# Side-chain changes in a minibinder for a streptococcal DUF1934 protein

The target is a DUF1934 domain-containing protein from Streptococcus.

Target sequence: MKITIKNKIQMGSETELIHEEHQGELTIKGDYHYLVYQNEEAEKVVLKFKLDELLMTRFSKPQSLMRFVANELALCSIPTPMGTQKMVTKTHHFELSQDVLTLSYELLPHAESEDALATYQISISWL

Starting minibinder: MTELQVIAVIMGVAFKSNRKLAAVTRKMIRRVKAKGDDSEETKELLELLYRILAYYEELAARN

Predicted starting complex, target first:
Amino acid sequence: MKITIKNKIQMGSETELIHEEHQGELTIKGDYHYLVYQNEEAEKVVLKFKLDELLMTRFSKPQSLMRFVANELALCSIPTPMGTQKMVTKTHHFELSQDVLTLSYELLPHAESEDALATYQISISWL
Amino acid sequence: MTELQVIAVIMGVAFKSNRKLAAVTRKMIRRVKAKGDDSEETKELLELLYRILAYYEELAARN
């Protein structure tokens, strides 16, 4: 099946629009949806989600993790040459439909931060 | 563009392959250079971007 990922990234007056398409599979186990695809480097990417939570895992070495919980804070972990960068998502809108997941969030340097680094609107569809 | 804004871009595309993360980093380098700014802040930003670029290029080359 075709998986489409769109992300609108806003930083001050700048906007970046990201669009990716992949071929992959959907599995439903209990409350969870699992969208699984491989990227062009044969790394597995797993989007694990339910009504109020999304975990994106890229199985690189080391792994990249982004977690989102509706109306709550959650942790992210991304490897960089300066070490693993850990930041916090603050999720505002989270809507799961039959074939689309949409959410908006802010990225914070840490949980106590007053100011976001950027705002994001992400859309994931599988039809 | 600041160091934190660079990280914010990378975090928004963290699910991309290493090759694509390198491409995003090259795009950021081009944007910074196009401003023609010779400030110390810009030189430090470019140094960071080149470190990030080399990191993702090396990881992509292993595949």

Every structure and binding effect described here comes from computed models of the complex, and none is measured.

## Trial 1: S17Q

Problem: Is the binder change S17Q a good idea or a bad idea for predicted binding?

Solution: A bad idea; predicted binding drops, so the starting sequence remains the working design. In the loop after helix 1, serine and glutamine both touch target N39, E40 and E41 and hydrogen-bond to E40. Elsewhere, binder M11 loses target C76 and M87, so the longer side chain may shift how the helix sits.

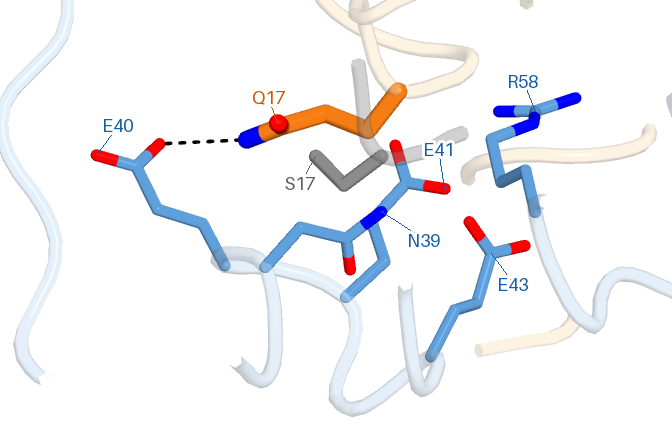
S17Q beside target N39, E40 and E41, with the old side chain gray, the new one orange and target residues blue. Here and below, any dashes link polar atoms that lie close in one sampled model; the discussion ignores those that don't recur across predictions.

## Trial 2: G12Y

Problem: Does G12Y leave modelled binding intact?

Solution: No, it is predicted to impair binding. The helix 1 glycine bonds through its backbone to target N7. Tyrosine also bonds to N7 and reaches target I9, I18 and Y120, but neighbouring binder V13 loses target I18. The ring may crowd a spot where glycine lets the helix lie close.

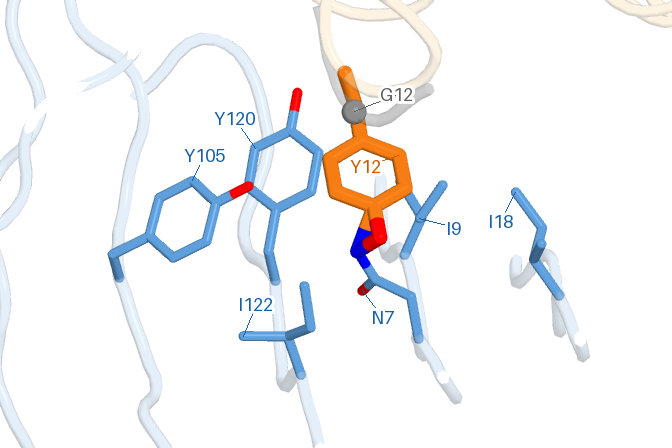
G12Y among target N7, I9, I18 and Y120.

## Trial 3: L48W

Problem: Is L48W expected to enhance or reduce affinity?

Solution: It is expected to reduce it. Leucine and tryptophan both rest against target M82 from helix 3. The bulkier ring finds no new partner, and the contacts offer no clear reason for the decline.

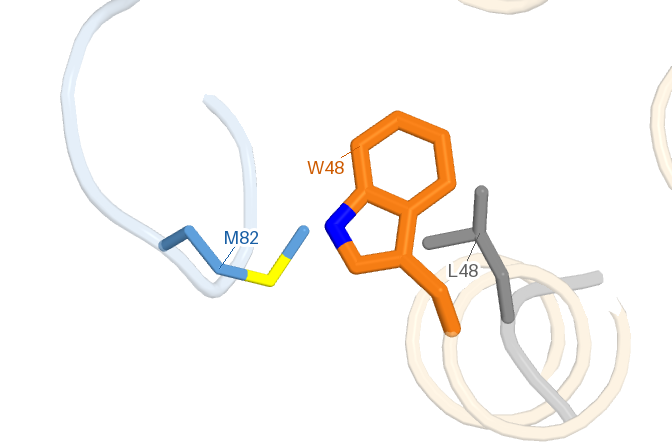
L48W next to target M82.

## Trial 4: F15H + L48F

Problem: F15H + L48F: good idea or bad idea for computed binding?

Solution: Good idea; computed affinity rises, and both changes enter the working design. On helix 1, histidine keeps phenylalanine's contacts with target I5, E20 and M56 and adds a hydrogen bond to E20, plausibly suiting this partly polar site. On helix 3, F48 meets target M82 as leucine does, and aromatic rings generally pair well with methionine. Neither change is tested alone, so the credit stays with the pair.

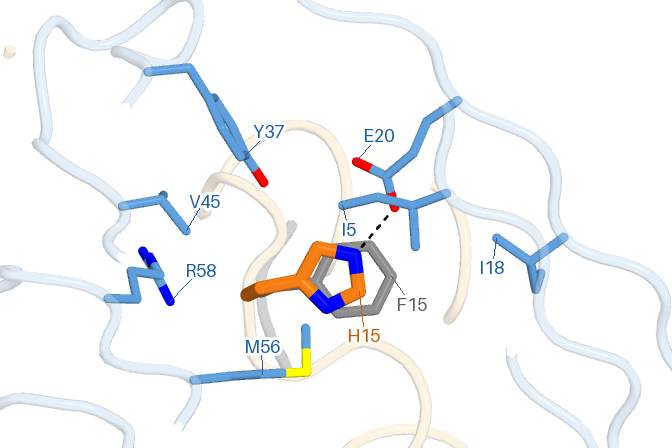
F15H with target I5, E20 and M56.

## Trial 5: F48Y + Y55E

Problem: Does predicted binding survive F48Y + Y55E unharmed?

Solution: No, it weakens in the model. Binder residue 48 still touches target M82. Further along helix 3, Y55 lies across target P79, T80 and P81, whereas glutamate reaches only P81. Losing a ring against this proline-rich stretch is a likely cost, though the new hydroxyl at 48 may contribute.

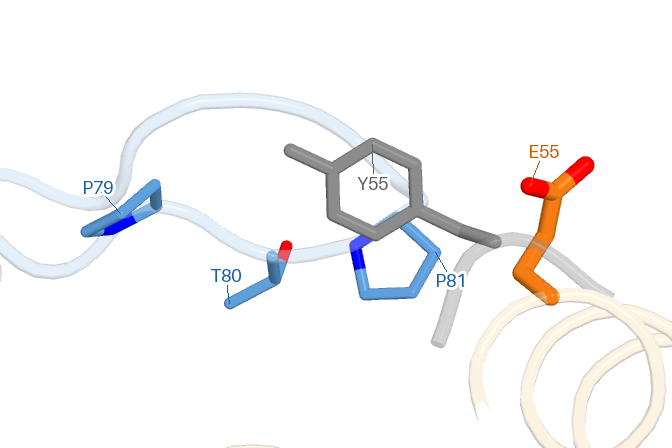
Y55E beside target P79, T80 and P81.

## Trial 6: I7L + K16S

Problem: Should we expect I7L + K16S to raise or lower affinity?

Solution: The pair is expected to raise it, and both helix 1 changes join the working design. Leucine keeps isoleucine's contact with target M87 but not Q85. Serine replaces lysine's salt bridge to target E20 with a hydrogen bond, and the backbone bond moves from target R58 to N39. Binder A14 now bonds to target R58, suggesting that the helix end settles differently, although the two effects cannot be separated.

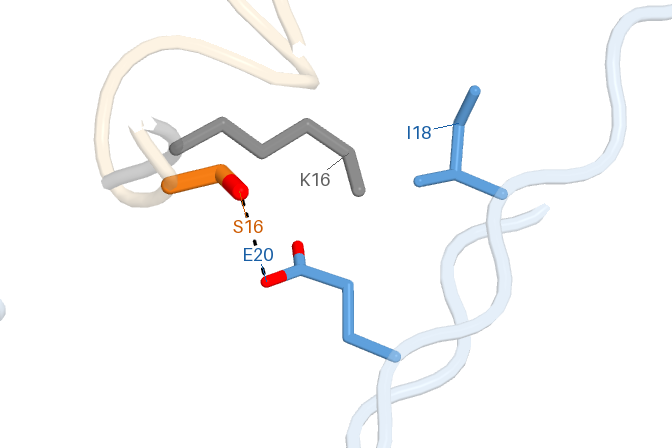
K16S near target I18 and E20.

## Trial 7: L7T + Y56W

Problem: Is L7T + Y56W a good or a bad move for modelled binding?

Solution: A bad one; modelled binding drops sharply. On helix 1, threonine loses leucine's hydrophobic contact with target M87 and only grazes target L117. On helix 3, tryptophan leans on target P81 but gives up tyrosine's hydrogen bond to the backbone of target P79. Lost nonpolar contact, added bulk or both could be responsible.

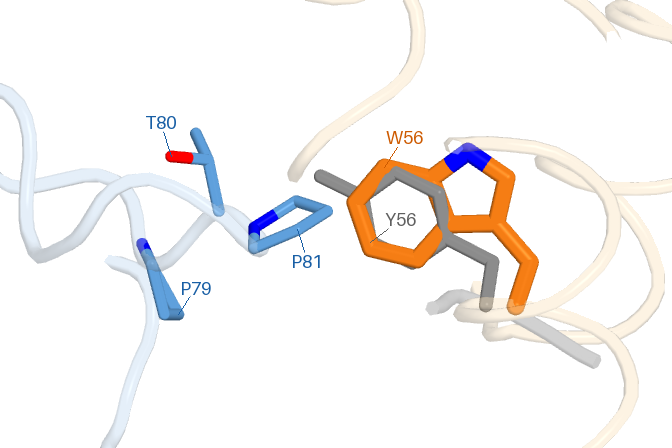
Y56W alongside target P79, T80 and P81.

## Trial 8: I10L

Problem: Does I10L preserve computed binding?

Solution: Yes, and it is predicted to improve it, so the working design takes it up. Isoleucine has no stable target partner here, and leucine merely brushes target I78, so direct contact explains little. Leucine generally favors helices more than isoleucine does and may help seat helix 1. Consistent with that, binder L4, L7 and M11 pick up target L117, Q85 and C76 respectively, although binder Q5 and A8 lose interactions with target M11.

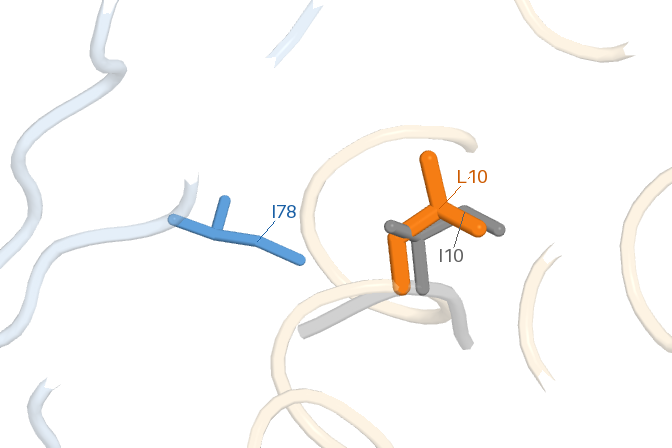
I10L near target I78.

## Trial 9: H15Q + R19T

Problem: Is H15Q + R19T expected to be affinity-enhancing or affinity-reducing?

Solution: Expected to be reducing. Glutamine keeps target M56 but trades histidine's partners, target I5 and E20, for S64 and M66. On helix 2, threonine bonds to target E41 but cannot replace arginine's salt bridge with target E40. Removing a positive charge beside that acidic loop may hurt, though neither change is isolated.

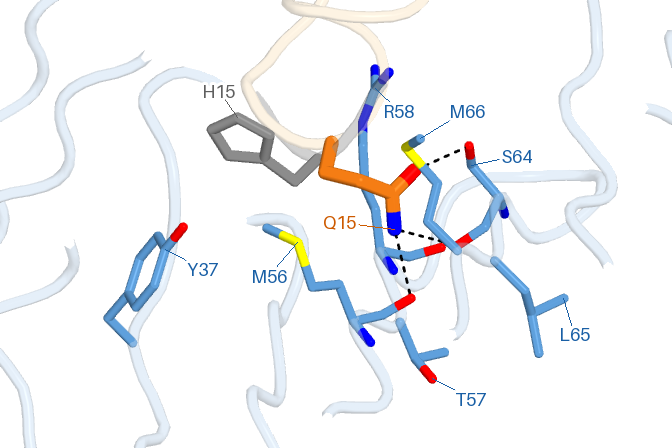
H15Q among target M56, S64 and M66.

## Trial 10: A14M

Problem: How about A14M: good idea or bad idea for predicted binding?

Solution: Bad idea; predicted affinity falls. Alanine, late in helix 1, already touches target M66 and I78 while its backbone bonds to target R58 and S64. Methionine adds contact with target S64 and L65, but the S64 hydrogen bond disappears and binder L21 loses target I78. The space seems better suited to a small side chain.

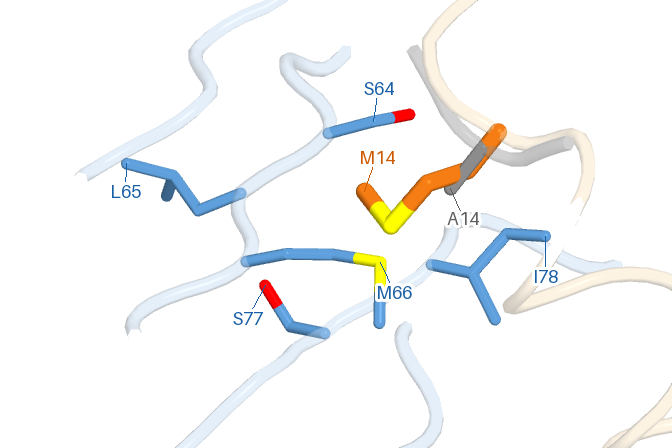
A14M with target S64, L65, M66 and I78.

## Trial 11: N18Y

Problem: Does N18Y leave predicted binding intact?

Solution: No, it severely impairs binding in the model. At the start of helix 2, asparagine hydrogen-bonds to target E41 through both side chain and backbone. Tyrosine keeps only the backbone bond and lies against target E41 and R58. Binder L7 also loses target Q85 and M87, suggesting that the ring disturbs the fit well beyond its own site.

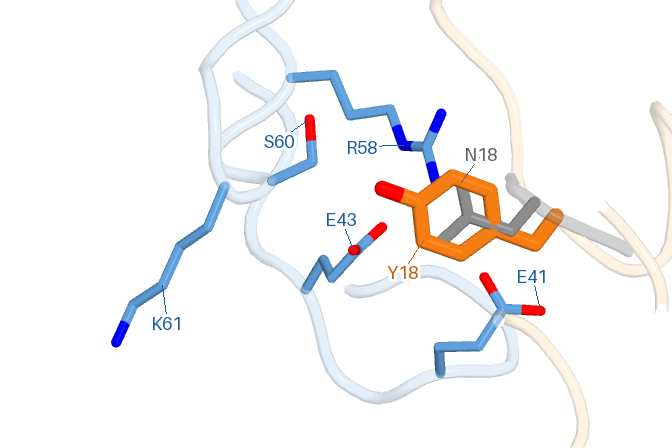
N18Y near target E41, E43 and R58.

## Trial 12: A8S

Problem: Is A8S expected to strengthen or weaken affinity?

Solution: It is expected to do neither, and the working design keeps alanine. From helix 1, both residues touch target L117 and make a backbone hydrogen bond to target Y120. Serine gains target M87 as binder L7 loses it. A small hydroxyl appears to be tolerated without benefit.

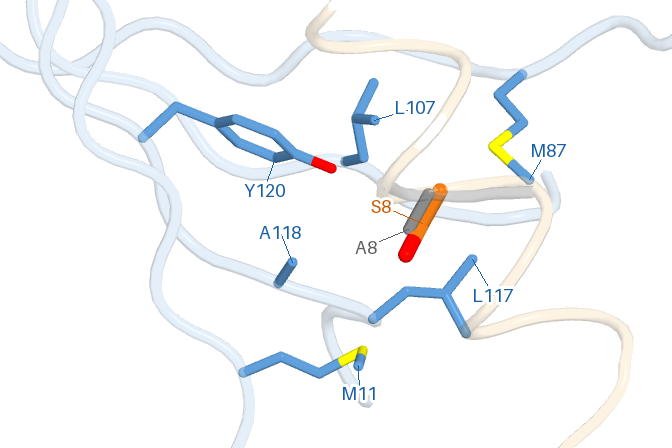
A8S beside target M87, L117 and Y120.

## Trial 13: V9R + Y55R

Problem: V9R + Y55R: a good or a bad idea for computed affinity?

Solution: A bad idea; computed affinity falls steeply. On helix 1, R9 keeps valine's contact with target M11 and adds salt bridges to target E14 and E16. On helix 3, R55 retains target P81 but loses P79 and T80. The new charge pairs do not rescue this variant, and the parallel with Y55E points to the missing ring, without proving it responsible.

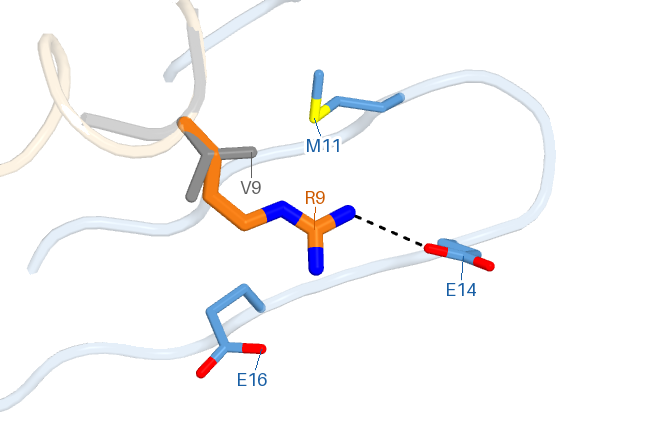
V9R with target M11, E14 and E16.

## Trial 14: Q5I + N63Y

Problem: Does modelled binding hold up under Q5I + N63Y?

Solution: No, it is predicted to suffer greatly. Early in helix 1, isoleucine touches target M11 just as glutamine does. At the binder's C-terminus, tyrosine settles against target E41, which asparagine only skims. Binder K20 loses target I18, but these modest differences do not explain so large a decline.

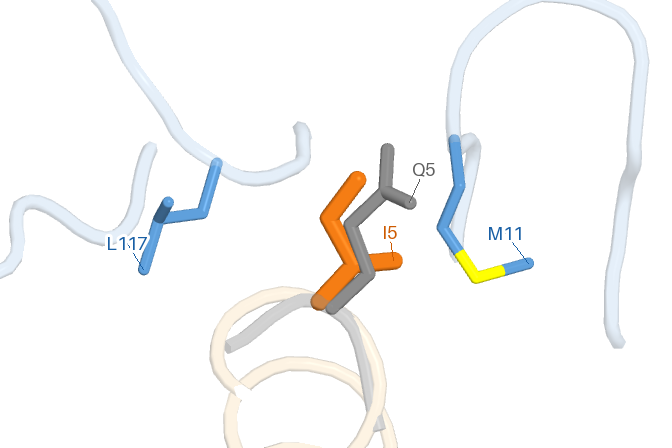
Q5I near target M11 and L117.

## Trial 15: H15N

Problem: Is H15N predicted to enhance affinity or reduce it?

Solution: Neither; predicted affinity is about the same, and histidine stays in the working design. Asparagine gives up target I5 and the hydrogen bond to target E20, but bonds to the backbones of target M56 and S64 and touches M56 and R58. One set of polar interactions apparently substitutes for another, so this position's bond to E20 looks replaceable.

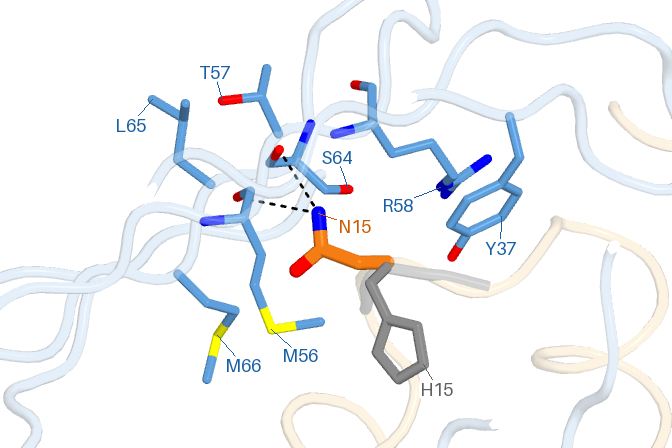
H15N among target M56, R58 and S64.

## Trial 16: I52H + Y56F

Problem: Is I52H + Y56F a good idea or a bad idea for modelled binding?

Solution: Neither, really. Modelled binding holds steady, and these helix 3 changes are not kept. Histidine retains isoleucine's contact with target P81 but loses M82. Phenylalanine, lacking tyrosine's hydroxyl, cannot bond to the backbone of target P79 and hardly reaches that residue. Both lost interactions seem dispensable, unless the changes offset each other.

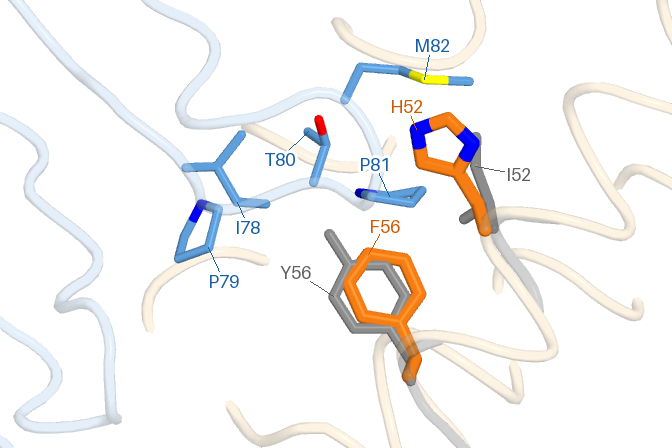
I52H + Y56F beside target P79, P81 and M82.

## Trial 17: N18R + A60H

Problem: Does N18R + A60H leave computed binding intact?

Solution: No, computed binding is much weaker. Arginine exchanges asparagine's side-chain hydrogen bond to target E41 for salt bridges with target E41 and E43. Late in helix 3, histidine bonds to target E41, which alanine scarcely meets. Meanwhile, binder S16 loses its bond to target N39, and binder L21 loses target I78. As with N18Y, a large residue at 18 may upset the fit, though H60 could share the blame.

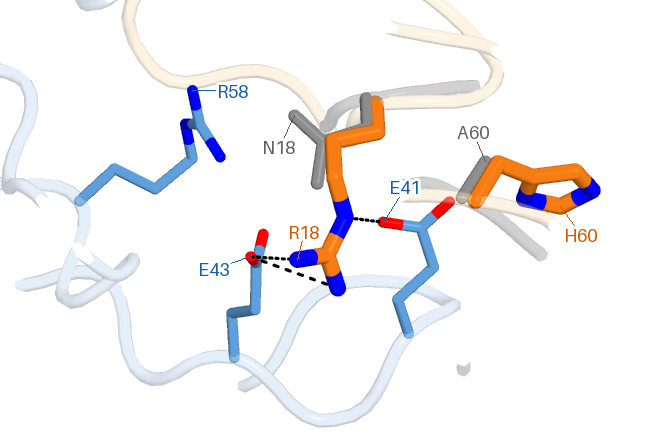
N18R + A60H with target E41, E43 and R58.

## Trial 18: S17D + I52V

Problem: Should S17D + I52V be expected to increase or decrease affinity?

Solution: A decrease is expected. Aspartate loses serine's hydrogen bond to target E40 and places a negative charge beside target E40 and E41. Valine keeps target P81 but falls short of M82. Because I52H + Y56F also loses that contact with little effect, repulsion at binder position 17 is the likelier cause.

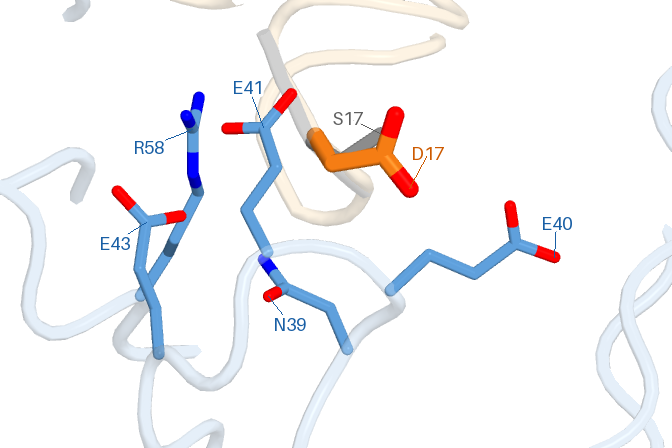
S17D next to target N39, E40 and E41.

## Trial 19: A14E + L21K

Problem: A14E + L21K: good idea or bad idea for predicted binding?

Solution: Bad idea; predicted binding drops a long way. Glutamate forms a salt bridge with target R58, but brings bulk and charge against the nonpolar target M66 and I78, where alanine fits. On helix 2, lysine loses leucine's contact with target I78 and sits near the likewise positive R58. Either mismatch could outweigh the new salt bridge.

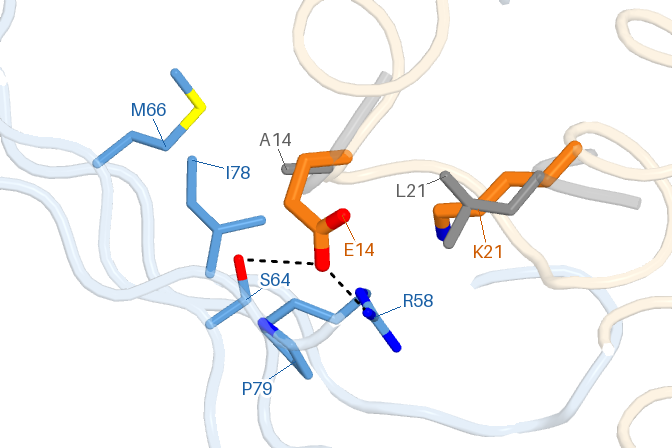
A14E + L21K among target R58, S64, M66 and I78.

## The resulting design

The best design in the series is the working design from trial 8, which carries I7L + I10L + F15H + K16S + L48F. Its predicted binding is far better than that of the start, and its interface is modelled with confidence.

Final sequence: MTELQVLAVLMGVAHSSNRKLAAVTRKMIRRVKAKGDDSEETKELLEFLYRILAYYEELAARN

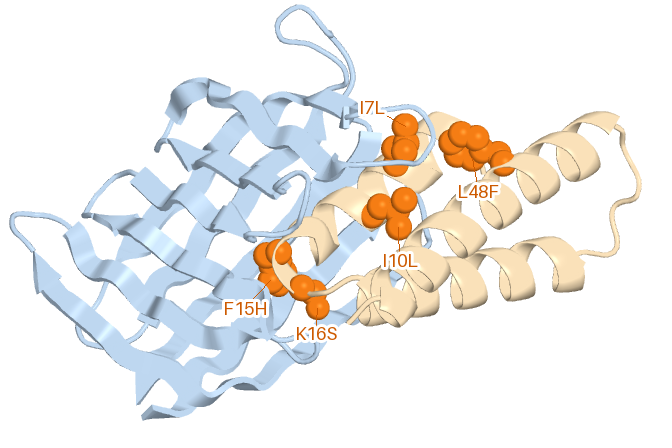
The whole final complex, with the target pale blue, the binder pale orange and side chains that differ from the start as orange spheres.

## What does this target want from a binder?

The predictions favor a helix lying close against the target's strands. Binder L4, L7 and M11 supply hydrophobic contact around target I78, M87, L107 and L117, and leucine is preferred to isoleucine at binder position 10. Small residues suit the close approaches: alanine or serine at 8, glycine at 12 and alanine at 14. At the helix end, histidine and asparagine serve about equally at 15, and serine at 16 is favored together with leucine at 7.

Beside the target's acidic E40 and E41, the models favor compact hydrogen-bonding residues, binder S17 and N18, followed by the positive R19. Binder L21 offers a nonpolar partner to target I78. Helix 3 covers target P79 to M82, with the rings of binder F48 and Y55 in the best design, while positions 52 and 56 accept histidine and phenylalanine as a pair.

The predictions argue against bulk at binder positions 12, 14, 17 and 18, and against tryptophan at 48. With less certainty, since the evidence comes from paired changes, they also disfavor acids at 14 and 17, threonine at 7, lysine at 21 and charged replacements for Y55. Extra contacts or salt bridges alone are no assurance of better predicted binding.